Antibody variants against a bacterial DUF433 domain-containing protein

The surface that the antibody Fv covered on its target, a bacterial DUF433 domain-containing protein, was strongly acidic. It centred on a short helix and the following loop, which presented both carboxylates and exposed backbone.

Target sequence: MLDKRITIDPSICHGKPCIRGLRYPIEDILEWLASGMSIEEILADYEDLERADILASLDYAARLAQIKRVDRLVS

Starting Fv: VH: EVQLVQSGAEVKKPGASVKVSCKASGYTFTSHNMHWVRQAPGQGLEWIGYIRLVSGETTYARKFQGRVTMTADTSTSTVYMELSSLRSEDTAVYYCARKLSKDVNAFDYWGQGTLVTVSS VL: DVQVTQSPSSLSASVGDRVTITCRSSQSVYRPRRGNLLSWYLHKPGKAPQLLIYEASNRASGVPDRFSGSGSGTDFTLTISSLQPEDFATYYCQQTKKLPFTFGQGTKVEIK

Predicted structure:
Amino acid sequence: MLDKRITIDPSICHGKPCIRGLRYPIEDILEWLASGMSIEEILADYEDLERADILASLDYAARLAQIKRVDRLVS
Amino acid sequence: EVQLVQSGAEVKKPGASVKVSCKASGYTFTSHNMHWVRQAPGQGLEWIGYIRLVSGETTYARKFQGRVTMTADTSTSTVYMELSSLRSEDTAVYYCARKLSKDVNAFDYWGQGTLVTVSS
Amino acid sequence: DVQVTQSPSSLSASVGDRVTITCRSSQSVYRPRRGNLLSWYLHKPGKAPQLLIYEASNRASGVPDRFSGSGSGTDFTLTISSLQPEDFATYYCQQTKKLPFTFGQGTKVEIK
């Protein structure tokens, strides 16, 4: 559902996770939110983005936080 | 050529509603979100809100929340703004204005304006 | 809301004059890596407003190079280097960093 919005294509943004094959890396969306932009302000600025894209970026980050807790390794 | 053509002037009584139309031509209608701005007599410009034309999702300034409704008809390339519970201070010229690009919040094309007069 | 205040509210000038208009916002309109989210518009009675400058200093398509914008943070200036007959109008600045987007109250430029 939300993860279907995330694409990884070597020809787009050096293969970073992006929204729906567009040049919007998930990391940029997360950084905008972290800098204090509201979802409404991001959507007003970037017409290509949809609310579900912002939610998909947050869901992606939440899943990574879970993997990090589970995937702790001693090298 | 990009054009935004609005409906004609309206005279309304307090408490009534008005619906202003804005017909777009000369570009792909859903490629640019549409904003509405008004100017009361002797006053400056005031932003009302906008509609995302792909989804129909809207965002309104708090001042207008509950009284304004923006809609679009993609088959006719027309955006509508309806303002209800009109008061005398709603007397103004109402403009539709197109967002310049996918990521620049400036308004590059504007409609000609629609005068709405609210009088008892 | 971000308040935006212009000065002067009106001025009289002759063709060929250099004109400057200032715009001050109640908080910074700077967004890291994007720049200053402030635009300038020209408006004549009975006509649609016309975009002149976006993101503080970028001239919109088709706008003559006598129009320039400068400034950062909270303080911005529109300059018309040599006023032409078609430039007599009311000018507005607008911030688009925070919702709701807000305009200055306008500066009327009149023929002397």

All structures and effects on binding were computed, not measured, and may be mistaken. Numbering is sequential along each chain; binder residues are prefixed VH or VL, and unprefixed residues belong to the target.

Initially, the VH loops engaged the stretch from L43 to R51, while the VL loops formed salt bridges with E31, E41 and D45. Each design was built on, and compared with, the best obtained up to that point, termed the working design.

(1) The VH K99->F/VH K102->N variant was predicted to bind more weakly than the starting design. In CDR-H3, VH K99 had hydrogen-bonded to the D45 backbone, while VH K102 had paired with D48 and bonded to E47, backbone to backbone. The variant could not be placed reliably, but removing positive charge from an acidic site was a plausible cause.

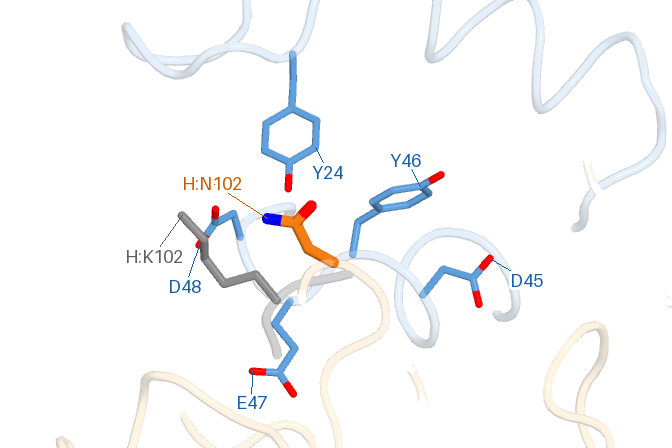
VH K102->N near Y24 and D45 to D48, with the variant overlaid on the earlier pose (old side chain gray, new orange, target blue). In every panel, a dashed line is a polar contact in that particular model; only those that persist from model to model count as bonds in the text.

(2) Under VH N33->S, modelled binding was better. The CDR-H1 asparagine had rested against E47; serine kept the main-chain hydrogen bond to that glutamate and replaced the packing with a further hydrogen bond. A small hydroxyl apparently suited the carboxylate. This became the working design, in which VH K99 also formed a salt bridge with E47.

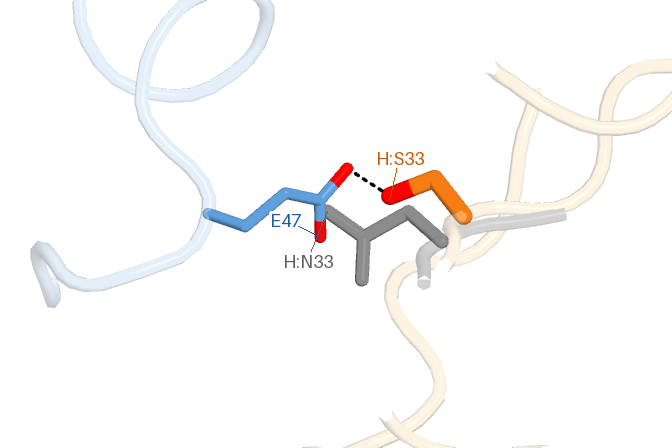
VH N33->S beside E47.

(3) Predicted affinity following VH R52->F decreased sharply. The CDR-H2 arginine had lain against L43 and hydrogen-bonded to the backbone of L43, E47 and L49. No dependable pose emerged, probably because a phenyl ring cannot donate the hydrogen bonds that guanidinium offers to carbonyls.

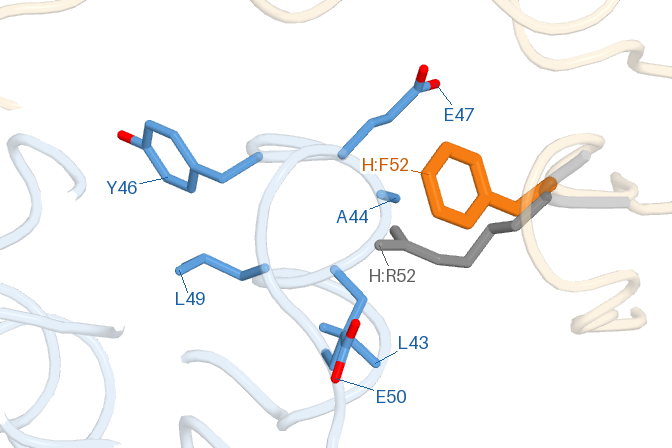
VH R52->F among L43, E47 and L49.

(4) The VH K102->R/VH D103->F/VH N105->L variant was expected to bind on par with the working design and was not retained. Arginine preserved the lysine's contacts, whereas phenylalanine lost the aspartate's packing against Y46. Leucine exchanged hydrogen bonds to A44 and D45 for packing, and VL K98 gained a bond to the G36 backbone. Gains and losses may have cancelled.

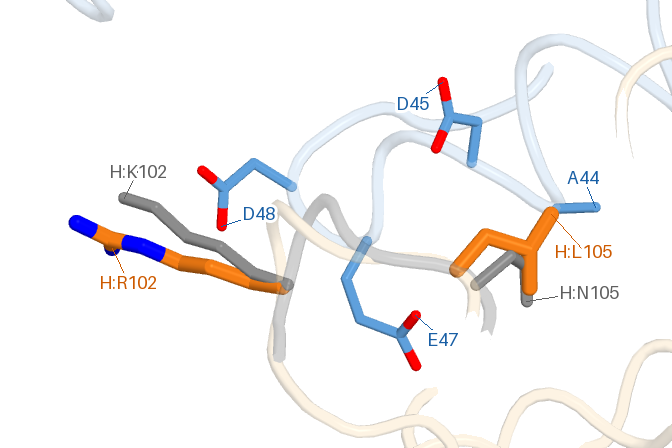
VH K102->R/VH N105->L with A44, D45, E47 and D48.

(5) With VH K99->R/VH K102->R/VL T96->L, computed binding was far worse, and the pose was uncertain. The lysines had paired with E47 and D48, while VL T96 in CDR-L3 had only grazed D45. Larger side chains may have crowded D45, although no single mutation could be blamed.

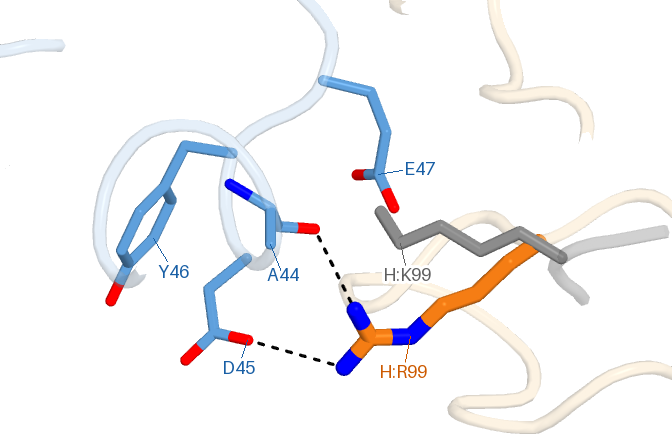
VH K99->R near A44 to E47.

(6) Following VH K102->P, predicted affinity fell steeply, and no reliable complex was obtained. Proline lacks both the charge that had paired with D48 and an amide hydrogen. Its ring may also have distorted the loop that met the E47 backbone.

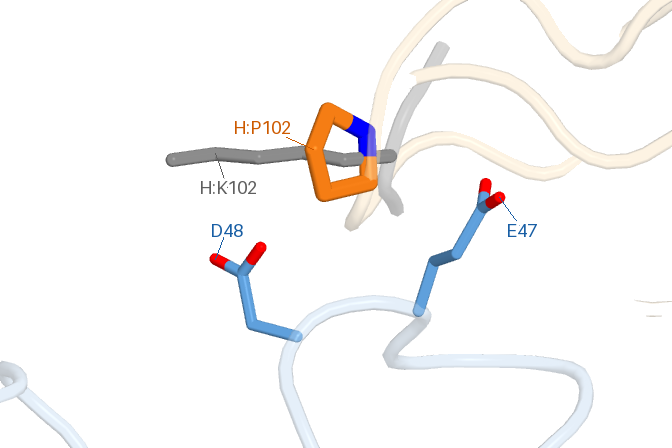
VH K102->P beside E47 and D48.

(7) The VH K99->Y/VH N105->M variant was predicted to bind far more weakly. The original residues had supplied polar contacts to A44, D45 and E47. The model settled on no clear arrangement, perhaps because bulky, neutral replacements left those groups without partners.

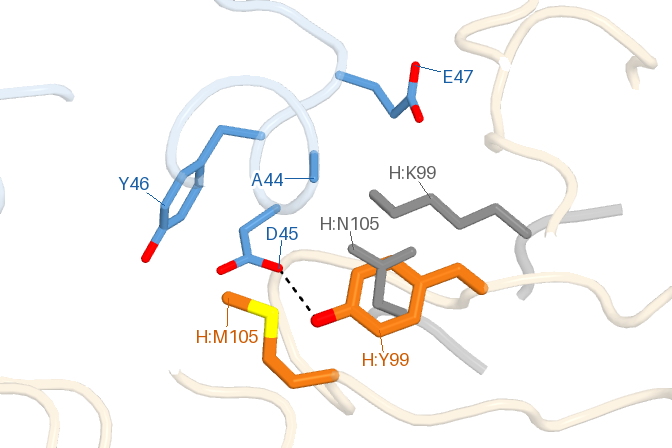
VH K99->Y/VH N105->M facing A44 to E47.

(8) Under VH K99->N alone, modelled binding was much worse, with no trustworthy pose. Asparagine is polar but short and uncharged, so it probably could neither span the distance to the D45 backbone nor replace the salt bridge with E47.

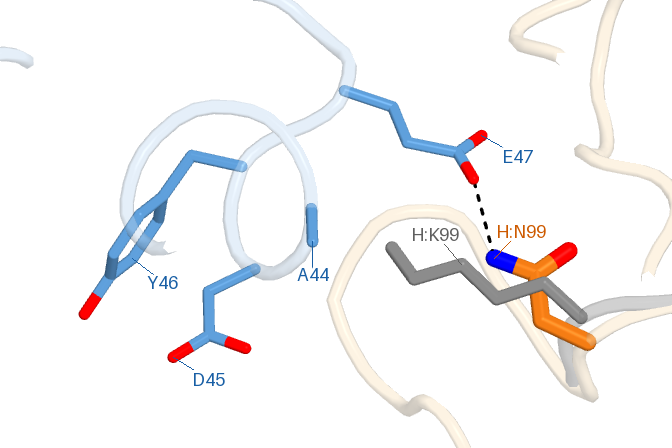
VH K99->N near A44 to E47.

(9) Predicted affinity following VH K99->R/VL K98->R was maintained, and the working design stood. Both arginines kept the lysines' salt bridges, to E47 and E41 respectively. VH R99 also reached the A44 backbone, but VH K102 lost its hold on E47. Either long, basic residue thus appeared acceptable at VH 99.

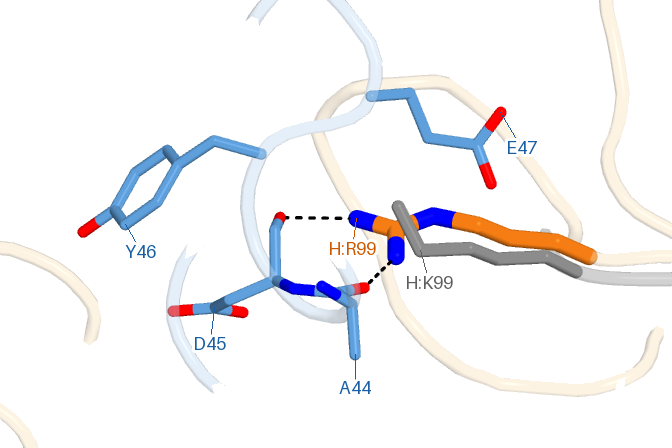
VH K99->R with A44, D45, Y46 and E47.

(10) The VH K102->P/VL K98->R variant was expected to bind more weakly and could not be positioned with confidence. Proline again removed the partner of D48, while the residue that had faced E41 remained basic. The contacts did not explain why the loss was milder than with proline alone.

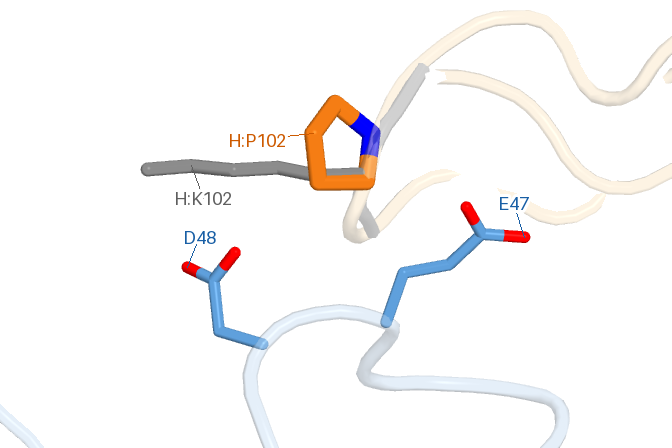
VH K102->P next to E47 and D48.

(11) With VH S33->N/VH K102->R, computed binding was worse. The Fv adopted a different pose, in which the restored asparagine still hydrogen-bonded to E47, but VH R102 had left E47 and D48 and merely brushed L22. The result agreed with the earlier preference for serine, without separating the mutations.

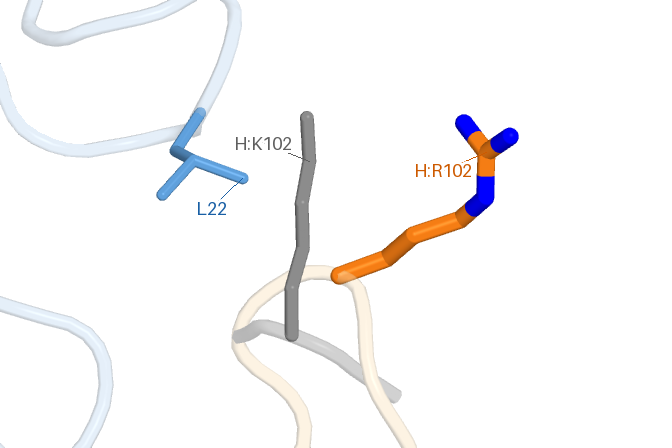
VH K102->R near L22, with the previous binder overlaid on the new pose.

(12) Modelled affinity decreased following VH R52->N/VH K102->R. Of the backbone bonds made by VH R52, asparagine retained only that to E47. VH R102 kept the D48 salt bridge without the main-chain bond to E47, and VH Y50 and VH N105 lost their bonds to A44. Asparagine was probably too short to bridge the target's helix and loop.

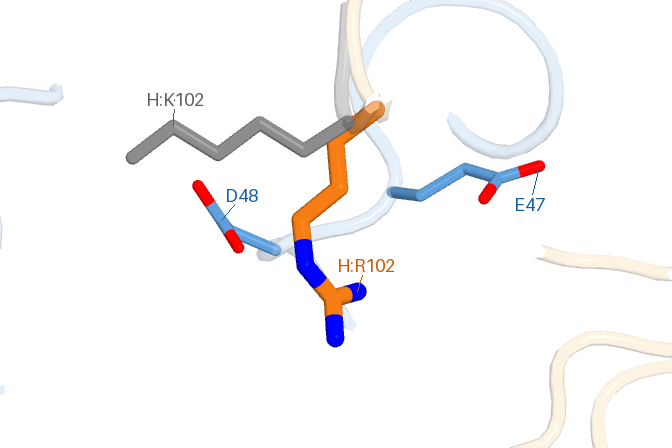
VH K102->R beside E47 and D48.

(13) Weaker binding was predicted for VH Y50->F/VH K99->R/VH N105->S. Phenylalanine still lay against A44 but lacked the hydroxyl for bonding to its backbone, and serine scarcely reached D45. VH R99 added a bond to A44, while VH K102 again lost contact with E47. Since that arginine had been tolerated before, the bonds lost at VH 50 and VH 105 were the likelier cause.

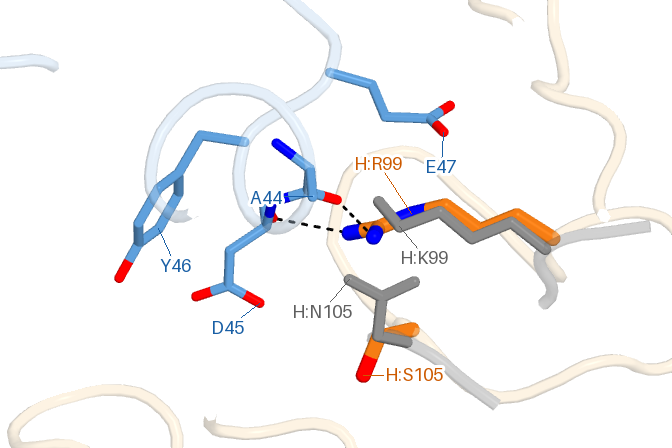
VH K99->R/VH N105->S facing A44 to E47.

(14) Under VH Y50->R/VH N105->R, computed binding was far worse, and no convincing pose was found. Both original residues had hydrogen-bonded to the A44 backbone, where long arginines may not have fitted. Added positive charge evidently did not suffice, even on an acidic surface.

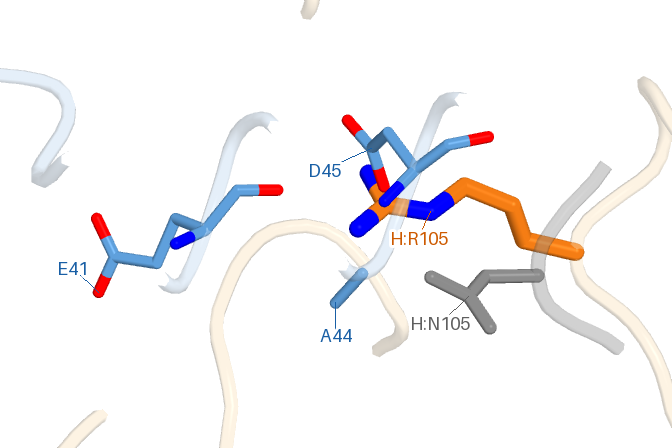
VH N105->R near E41, A44 and D45, with the variant overlaid on the earlier pose.

(15) Expected affinity following VH V54->K/VH K99->R was essentially unchanged, and neither mutation was kept. The CDR-H2 valine had made no stable contact, and lysine only skirted D48. New backbone bonds from VH R99 to A44 and VL R34 to D45 may have offset the bonds lost from VH K102 to E47 and VH N105 to D45.

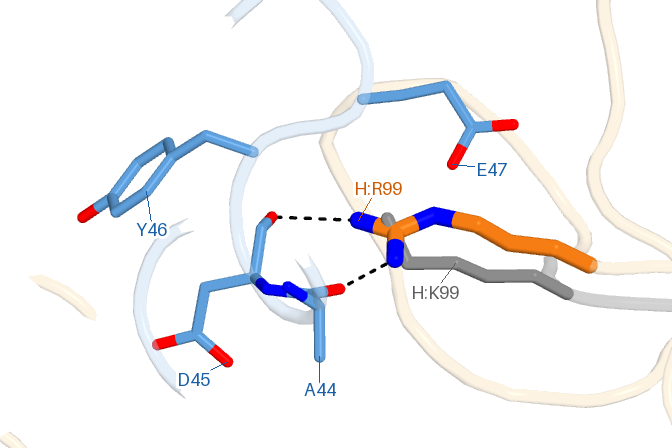
VH K99->R alongside A44 to E47.

(16) The VH H32->R/VH V54->K/VL L37->Y variant was predicted to bind more strongly and became the working design. In CDR-L1, leucine had hardly reached D45, whereas tyrosine packed against it and formed a hydrogen bond. The new basic residues stayed at the margin near E47. VL K98 gained a bond to the G36 backbone, although VH K99 lost its salt bridge and VH N105 its hydrogen bonds. Tyrosine offered the most direct explanation, but longer-range electrostatic attraction could also have contributed.

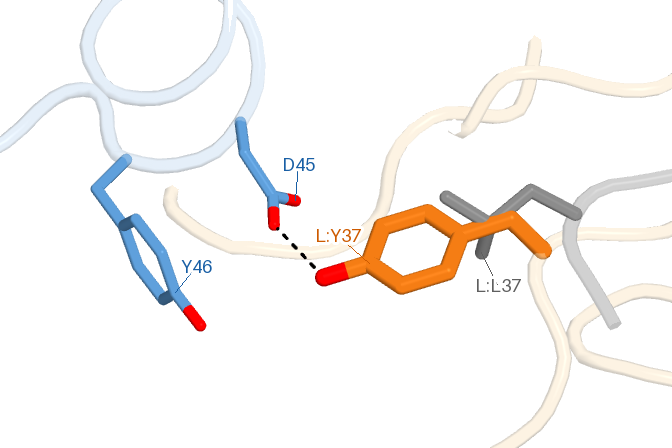
VL L37->Y beside D45 and Y46.

(17) With VH N105->F/VL K98->R, modelled binding was better, and both mutations were retained. The asparagine had by then been only loosely in touch with A44 and D45, and phenylalanine packed against both. VL R98 kept the E41 salt bridge but not the bond to G36. Elsewhere, VH Y50 and VH T59 engaged E40 and VH R32 met E47, while some CDR-H3 contacts lapsed. The ring plausibly filled poorly used space, though its effect was not isolated.

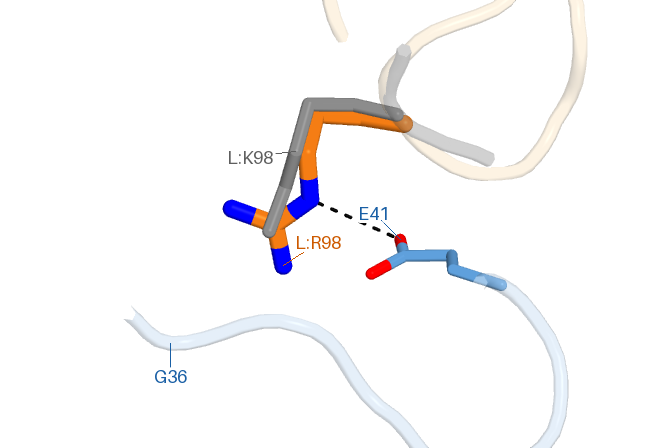
VL K98->R with G36 and E41.

Design 17 was the best overall, combining VH H32->R/VH N33->S/VH V54->K/VH N105->F with VL L37->Y/VL K98->R. It was predicted to bind far better than the start, with moderate confidence in the interface.

Final Fv: VH: EVQLVQSGAEVKKPGASVKVSCKASGYTFTSRSMHWVRQAPGQGLEWIGYIRLKSGETTYARKFQGRVTMTADTSTSTVYMELSSLRSEDTAVYYCARKLSKDVFAFDYWGQGTLVTVSS VL: DVQVTQSPSSLSASVGDRVTITCRSSQSVYRPRRGNYLSWYLHKPGKAPQLLIYEASNRASGVPDRFSGSGSGTDFTLTISSLQPEDFATYYCQQTKRLPFTFGQGTKVEIK

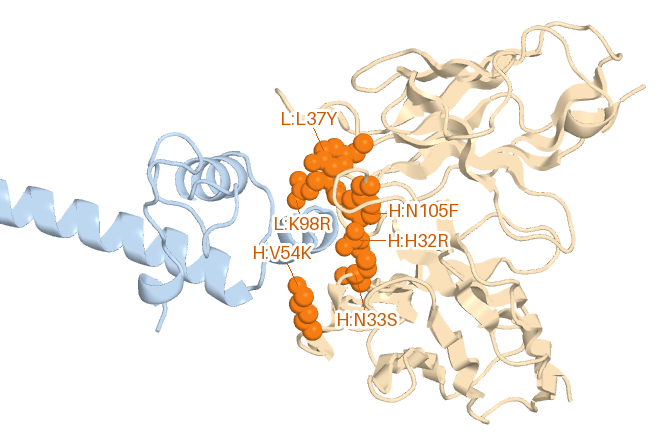
The final complex, with the target pale blue, the binder pale orange and side chains differing from the start as orange spheres.

The predictions favored a binder that matched the target's carboxylates with well-placed basic residues while hydrogen-bonding to its backbone. Single mutations supported arginine at VH 52 for the backbone of L43, E47 and L49, serine at VH 33 for E47, and lysine at VH 99 and VH 102 for E47 and D48. Arginine could replace either lysine in some combinations, without clear benefit. Grouped mutations suggested, less firmly, aromatic residues around A44 and D45 (tyrosine at VH 50 and VL 37, phenylalanine at VH 105) and basic residues at VH 32, VH 54 and VL 98. The predictions disfavored neutral replacements at VH 52 or VH 99, proline at VH 102, and arginines introduced together at VH 50 and VH 105.